Client: The target is a polyketide cyclase/dehydrase from Alphaproteobacteria, possibly a single domain of it: MTAYETQIDISADPARVWKILTDDMPKSPKPYGILRFEGHIAPGATIKLWSDVSPNRAFALRVDTLTPPQTMVWTGGMPLGLFTGRRTFTLTPSDQGCTFHMREVFTGLLAPMITKSMPDLTPSFTKFAQTLKTTAEAS

The starting nanobody, numbered sequentially rather than by an antibody scheme, is: QLQLVESGGGLVQAGGSLRLSCTASGSTGSMGWFRQGPGKEREFVAYISRSGSEPYYADSVKGRFTISRDNAKNTLYLQMNSLKSEDTAVYYCAALPRDGGYDLVWGKGTRVTVSS

Computed backbone of the complex, before any changes:
Amino acid sequence: MTAYETQIDISADPARVWKILTDDMPKSPKPYGILRFEGHIAPGATIKLWSDVSPNRAFALRVDTLTPPQTMVWTGGMPLGLFTGRRTFTLTPSDQGCTFHMREVFTGLLAPMITKSMPDLTPSFTKFAQTLKTTAEAS
Amino acid sequence: QLQLVESGGGLVQAGGSLRLSCTASGSTGSMGWFRQGPGKEREFVAYISRSGSEPYYADSVKGRFTISRDNAKNTLYLQMNSLKSEDTAVYYCAALPRDGGYDLVWGKGTRVTVSS
């Protein structure tokens, strides 16, 4: 398993969804399937999170791309390309609001060894997307 | 905090052998060796799974270097045989903390010099 993803349609403006994703989620991460979130989302920032499906393992990540309100990329892993996790968040405008897509890809020489010891992140990704939709659609 | 201390470096003639050790202050996840030669960037040498059953090697050292670990002693080893002058470097131990994510913890390094 080298990739995870989720996609969901959200009936809310992309700018509102983006603000929730980047400003609000880090402050109240538990509904999103994140037990703990350290740092804040800014260009080049370092963040750290603990997923509820892997509560004892931190994901230390860098915000590599931040193009509001469309695209955000987080990267983390080991140096020299031995293991890299890349999580891409995309909001695409639609007639009824936007489509949220989140995808994580693991690459590198050591990825087969490291990903074998990882839990399935699919429930965490699903919870993240559902919470973002519910929060953005509430008035 | 996890700490790593390397030992076993020194001066050796080409064709010779050395064994490096790295003692961790506690249990770790996977571990490995990196090196930095004079005027060069740090490069990957070898890496091994938590259990010790799954080693990985850089192409430049395959067949000459053997990585192993003794989890009872929290110690990682690198057996270096058929040493060449291009193996001259500071060798660094690195480990993932057992439950601390994917950020490597680094030792301070041990110097290996291979003379002709």

How does it sit?

Consultant: All structures and outcomes here are computed, with nothing measured experimentally. The binder's Phe34 and Phe44 lie against a hydrophobic patch formed by target loop residues Leu80, Leu82 and Leu109. In and around CDR2, Tyr47, Ser49 and Tyr56 gather at target Met113, while Glu54 forms a salt bridge with target Lys116. In CDR3, Asp99 meets target Asn56, Tyr102 rests on target Phe59, Gly77 and Phe83, and Leu104 covers target Met78 and Pro79.

Client: What happens when the binder takes p.Tyr56Trp, p.Gly101Trp and p.Tyr102Glu?

Consultant: Predicted affinity is far lower than at the start, and the binder cannot be placed reliably. Tyr56 originally lies against target Leu109, Leu110 and Met113, and Gly101 grazes target Arg57 and Ala58. Added bulk or a charge among Tyr102's nonpolar partners could be responsible.

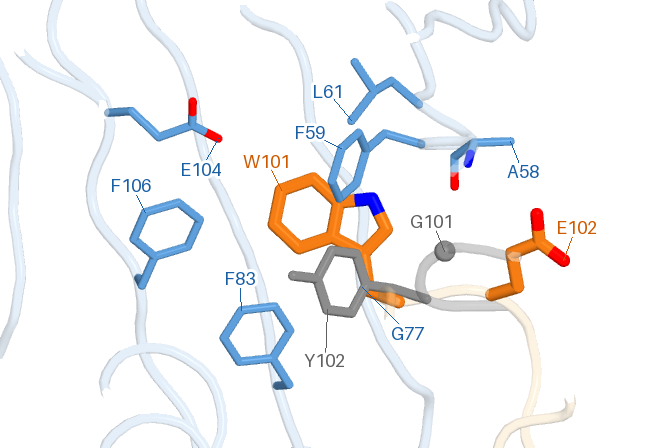
Replacements p.Tyr102Glu and p.Gly101Trp, with old side chains gray, new ones orange, and target residues including Phe59 and Phe83 blue. These views use one predicted model apiece and draw its polar contacts as dashes; some don't hold up in repeat predictions, and the text doesn't count them.

Client: How about p.Ile48Leu, p.Ser49Ile and p.Tyr102Thr?

Consultant: This design is strongly disfavored by the calculation, and its placement is uncertain. Ile48 and Ser49 start near target Met113, and threonine is probably too short to cover target Phe59 and Phe83 as tyrosine does. The three effects cannot be separated.

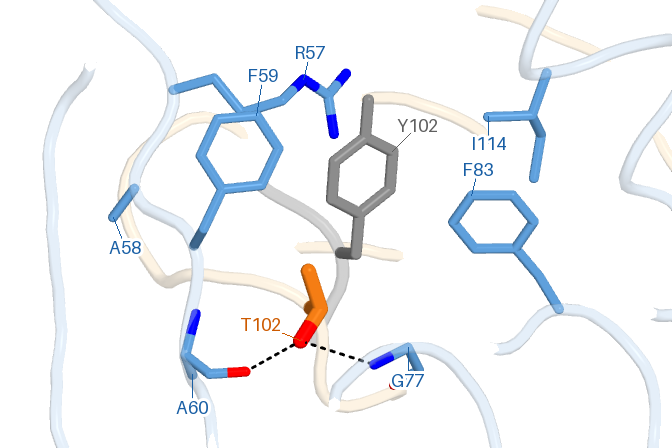
Replacement p.Tyr102Thr with target Phe59, Gly77 and Phe83.

Client: And p.Ser49Phe alone?

Consultant: It is predicted to impair binding severely. The small serine fits against target Met113, whereas phenylalanine yields no dependable arrangement. I infer that this spot lacks room for a ring.

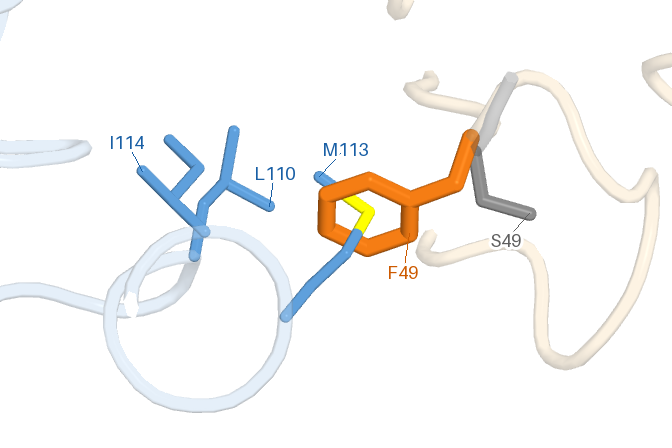
Replacement p.Ser49Phe, overlaid on the earlier pose, with target Leu110, Met113 and Ile114.

Client: What does p.Gly100Ser do?

Consultant: It is predicted to improve binding, and this design becomes the running best. Glycine at this CDR3 position skims target Asn56 and Ala58, and serine only skims Arg57 and Ala58. However, the binder's neighboring Asp99 gains a backbone-to-backbone hydrogen bond with Ala58, on a target strand. Serine is less flexible than glycine and may steady the loop for that pairing.

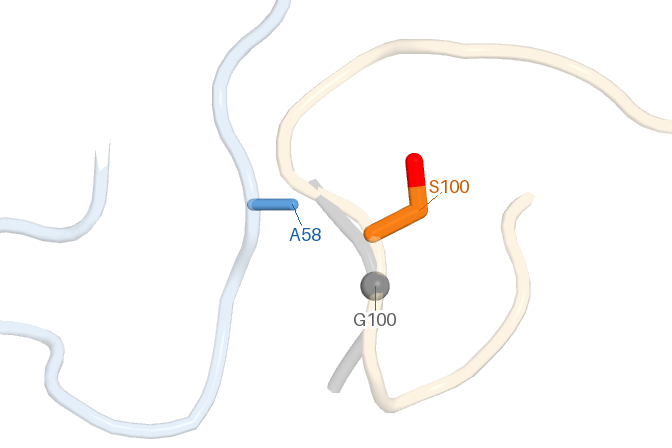
Replacement p.Gly100Ser beside target Ala58.

Client: With Ser100 kept, what about p.Ser49Asn, p.Tyr102Phe and p.Asp103Ser?

Consultant: Predicted affinity is essentially unchanged, so none is carried forward. Asn49 still meets target Met113, Phe102 keeps tyrosine's partners, and Ser103 remains marginal at target Ala60. Binder Arg98 and Ser100 gain hydrogen bonds to target Arg57, while Tyr47 loses target Met78. The tyrosine hydroxyl at 102 seems dispensable in this combination.

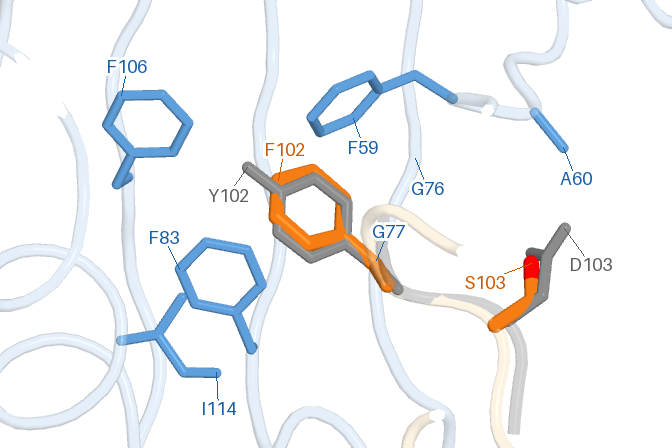
Replacements p.Tyr102Phe and p.Asp103Ser with target Phe59, Ala60 and Phe83.

Client: How does p.Asp103Pro fare?

Consultant: It is computed to be highly unfavorable. A light contact with target Ala60 shifts to Ala58 and Phe59, and binder Asp99 and Gly101 both lose their backbone hydrogen bonds to Ala58. Phe44 also leaves target Leu109. New contacts from Leu96 to target Ile114 and Pro97 to target Arg57 do not compensate. Proline's constrained backbone probably bends CDR3 away from its strand pairing.

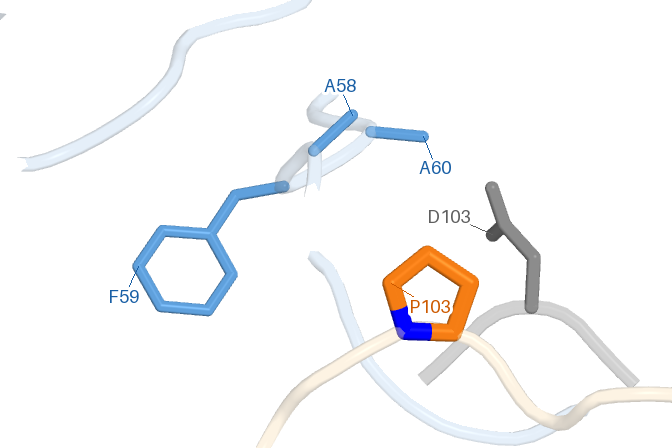
Replacement p.Asp103Pro with target Ala58, Phe59 and Ala60.

Client: What is the result for p.Tyr102Gln?

Consultant: Predicted affinity is much lower. Tyrosine's contacts with target Phe59, Gly77 and Phe83 give way to an unresolved binding mode. Since this replacement stands alone, it suggests that a flexible amide cannot substitute for an aromatic face here.

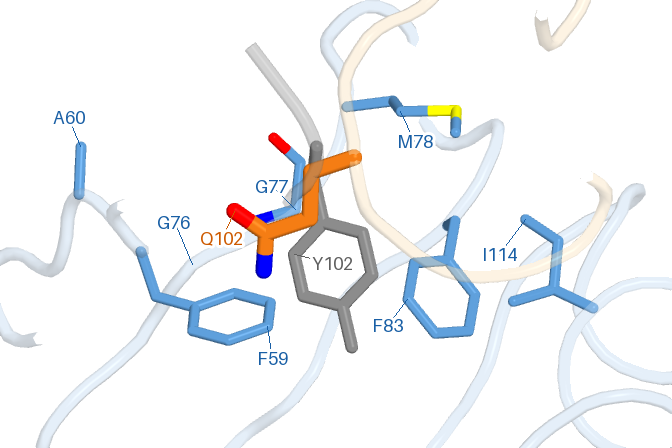
Replacement p.Tyr102Gln with target Phe59, Gly77 and Phe83.

Client: And p.Tyr102Trp?

Consultant: That is favored by the calculation and joins Ser100 in the running best. Tryptophan keeps target Phe59, Gly77 and Phe83, adds Leu61, Gly76 and Met118, and forms a hydrogen bond to the backbone of target Ala60. The larger ring system appears to fill this nonpolar site more fully while offering an NH donor.

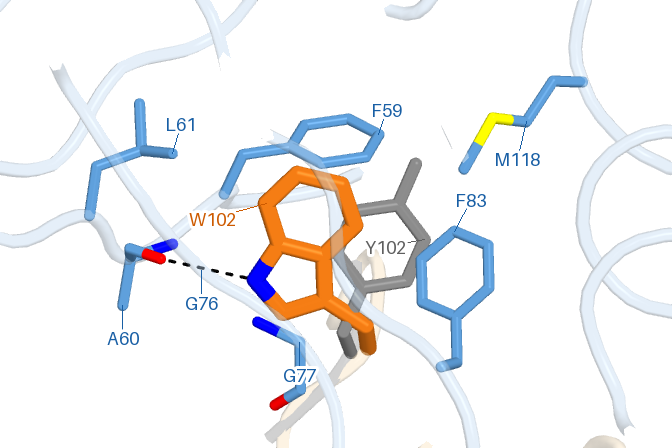
Replacement p.Tyr102Trp among target Phe59, Ala60, Leu61, Phe83 and Met118.

Client: From there, what about p.Arg98Pro, p.Gly101Met and p.Asp103Thr?

Consultant: Together they are predicted to boost binding, and all three enter the running best. Met101 retains glycine's backbone bond to target Ala58 and adds side-chain contacts with target Arg57, Phe59, Met118 and Pro119, although Trp102 gives up Met118. Position 98 remains at the fringe of target Asn56 and Arg57, as does 103 at target Ala60. Methionine's reach is a plausible explanation, but no design isolates it.

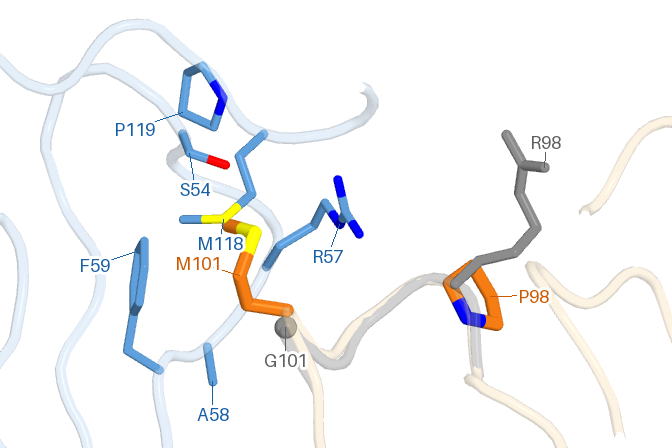
Replacements p.Gly101Met and p.Arg98Pro with target Arg57, Phe59, Met118 and Pro119.

Client: How do p.Ser30Thr, p.Met101Phe and p.Trp102Phe compare?

Consultant: They are predicted to diminish binding greatly, with no trustworthy complex. In the running best, Ser30 of CDR1 touches target Met113. Threonine adds a branch there, Phe101 is stiffer than methionine, and Phe102 lacks the donor for target Ala60. Any of these could contribute.

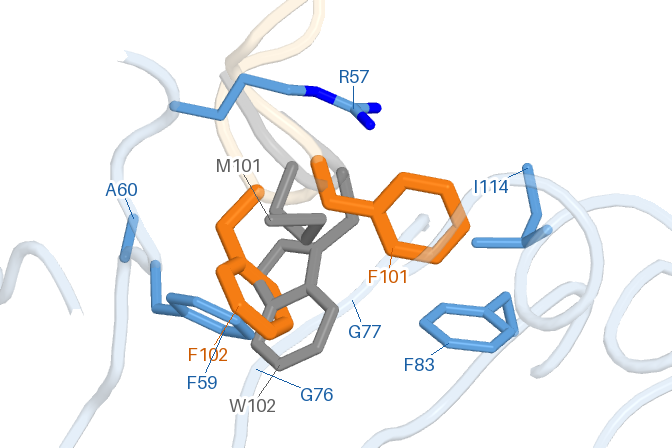
Replacements p.Trp102Phe and p.Met101Phe, overlaid on the earlier pose, with target Arg57, Phe59 and Phe83.

Client: What about p.Ser30Tyr, p.Pro98Asn and p.Leu104Asn?

Consultant: The combination is computed to be very unfavorable, and the binder's position is unclear. Tyrosine may crowd target Met113, losing proline may loosen CDR3, and Asn104 puts a polar group where leucine covers target Met78. Their individual shares are unknown.

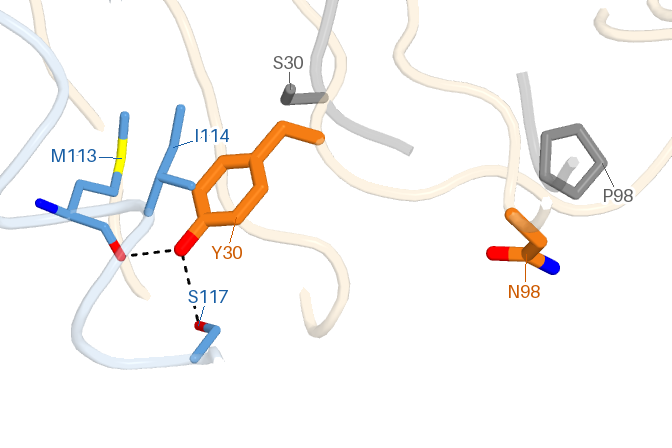
Replacements p.Ser30Tyr and p.Pro98Asn with target Met113, Ile114 and Ser117.

Client: And p.Ser30Asp by itself?

Consultant: Predicted affinity is lower, so serine stays. Both residues lie against target Met113, so the contacts do not explain the difference. A charge beside that nonpolar side chain may be costly.

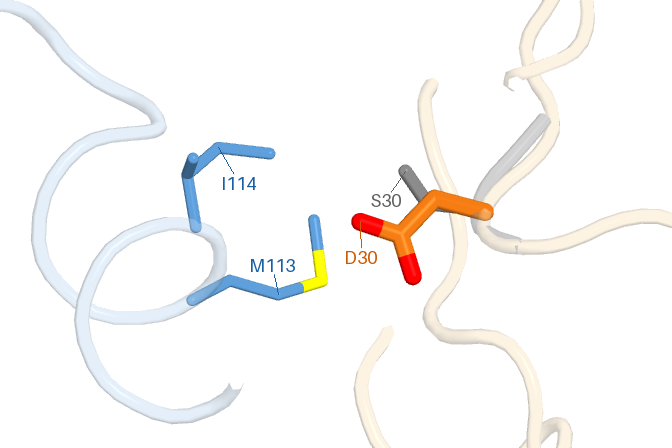
Replacement p.Ser30Asp beside target Met113 and Ile114.

Client: What follows from p.Ser100Asp?

Consultant: It is heavily disfavored by the calculation, leaving no credible docking arrangement. Serine only brushes target Arg57 and Ala58, so its contacts hardly account for this. A second carboxylate next to binder Asp99 might disturb the loop's shape.

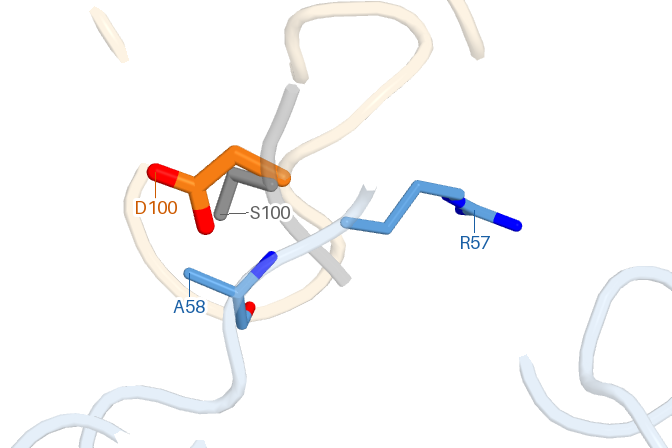
Replacement p.Ser100Asp, overlaid on the earlier pose, with target Arg57 and Ala58.

Client: How does p.Glu54Asn come out?

Consultant: It is predicted to impair binding sharply. Glutamate's salt bridge to target Lys116 disappears, and the shorter, neutral asparagine finds no lasting partner. Binder Ser30 also loses target Met113, and binder Trp106 loses target Pro79, suggesting that the charge pair helps orient the whole nanobody.

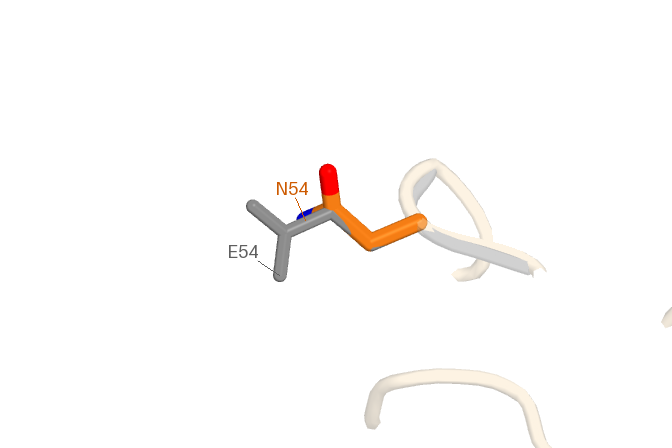
Replacement p.Glu54Asn, with the old binder overlaid on the new pose and no target residue near enough to draw.

Client: What about p.Tyr47Arg?

Consultant: Predicted affinity is far lower. Tyrosine rests against target Leu110 and Met113, but with arginine the complex is poorly defined. A charged group probably suits this greasy surface badly.

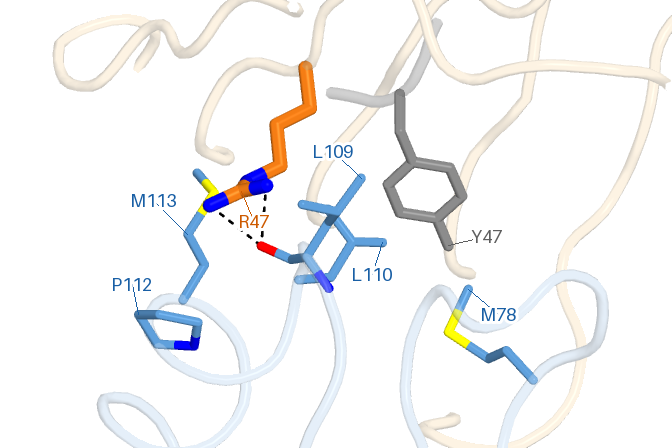
Replacement p.Tyr47Arg with target Met78, Leu110 and Met113.

Client: And p.Tyr47His?

Consultant: This too is computed to be strongly unfavorable, with no reliable placement. Histidine keeps a ring but is smaller and more polar. Taken with arginine, it suggests that target Leu110 and Met113 need a broad hydrophobic partner.

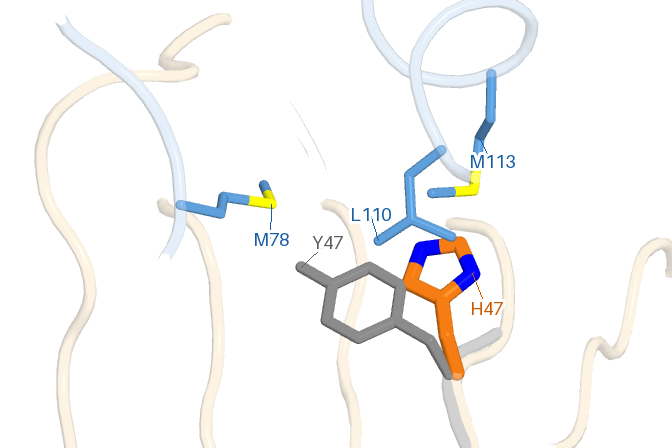
Replacement p.Tyr47His, overlaid on the earlier pose, with target Met78, Leu110 and Met113.

Client: What do p.Glu54Arg, p.Pro98Glu and p.Trp102Ser give?

Consultant: They are predicted to diminish binding drastically, and no clear interface emerges. Arginine puts a like charge opposite target Lys116, glutamate removes proline's constraint, and serine cannot span tryptophan's site, which includes target Phe59, Leu61, Phe83 and Phe106. Each is a possible cause.

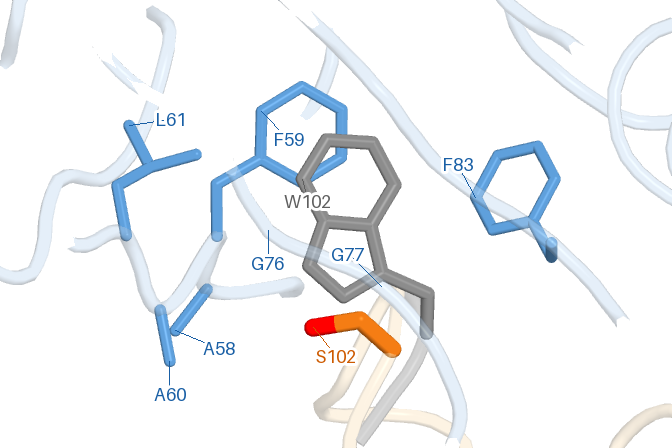
Replacement p.Trp102Ser with target Phe59, Leu61 and Phe83.

Client: Which design is best overall?

Consultant: It carries p.Arg98Pro, p.Gly100Ser, p.Gly101Met, p.Tyr102Trp and p.Asp103Thr. Its predicted affinity is far higher than the starting design's, and its interface is modelled with confidence. Its sequence is: QLQLVESGGGLVQAGGSLRLSCTASGSTGSMGWFRQGPGKEREFVAYISRSGSEPYYADSVKGRFTISRDNAKNTLYLQMNSLKSEDTAVYYCAALPPDSMWTLVWGKGTRVTVSS

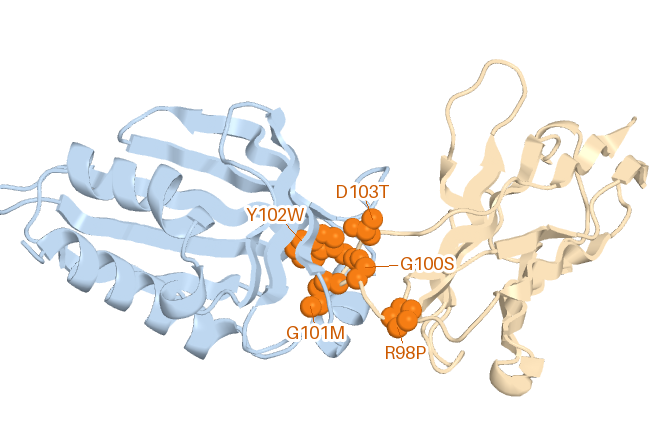
The whole final complex, with the target pale blue, the binder pale orange, and side chains that differ from the start as orange spheres.

Client: What does this target want from a binder?

Consultant: The predictions favor a CDR3 whose backbone pairs with target Ala58 through positions 99 and 101, with serine at 100. They favor a large aromatic at 102, especially tryptophan, which covers the site around target Phe59 and Phe83 and bonds to Ala60. Flexible, hydrophobic Met101 is favored in company with Pro98 and Thr103.

Elsewhere, they favor keeping Tyr47 against target Leu110 and Met113, small neutral residues at 30 and 49, and acidic Glu54 opposite target Lys116. Binder Phe34, Phe44, Tyr56, Leu104 and Trp106 complete the modelled hydrophobic surface, though none is varied alone. The predictions argue against nonaromatic polar residues at 102, proline at 103, aspartate at 30 or 100, a bulky ring at 49, arginine or histidine at 47, and losing the negative charge at 54.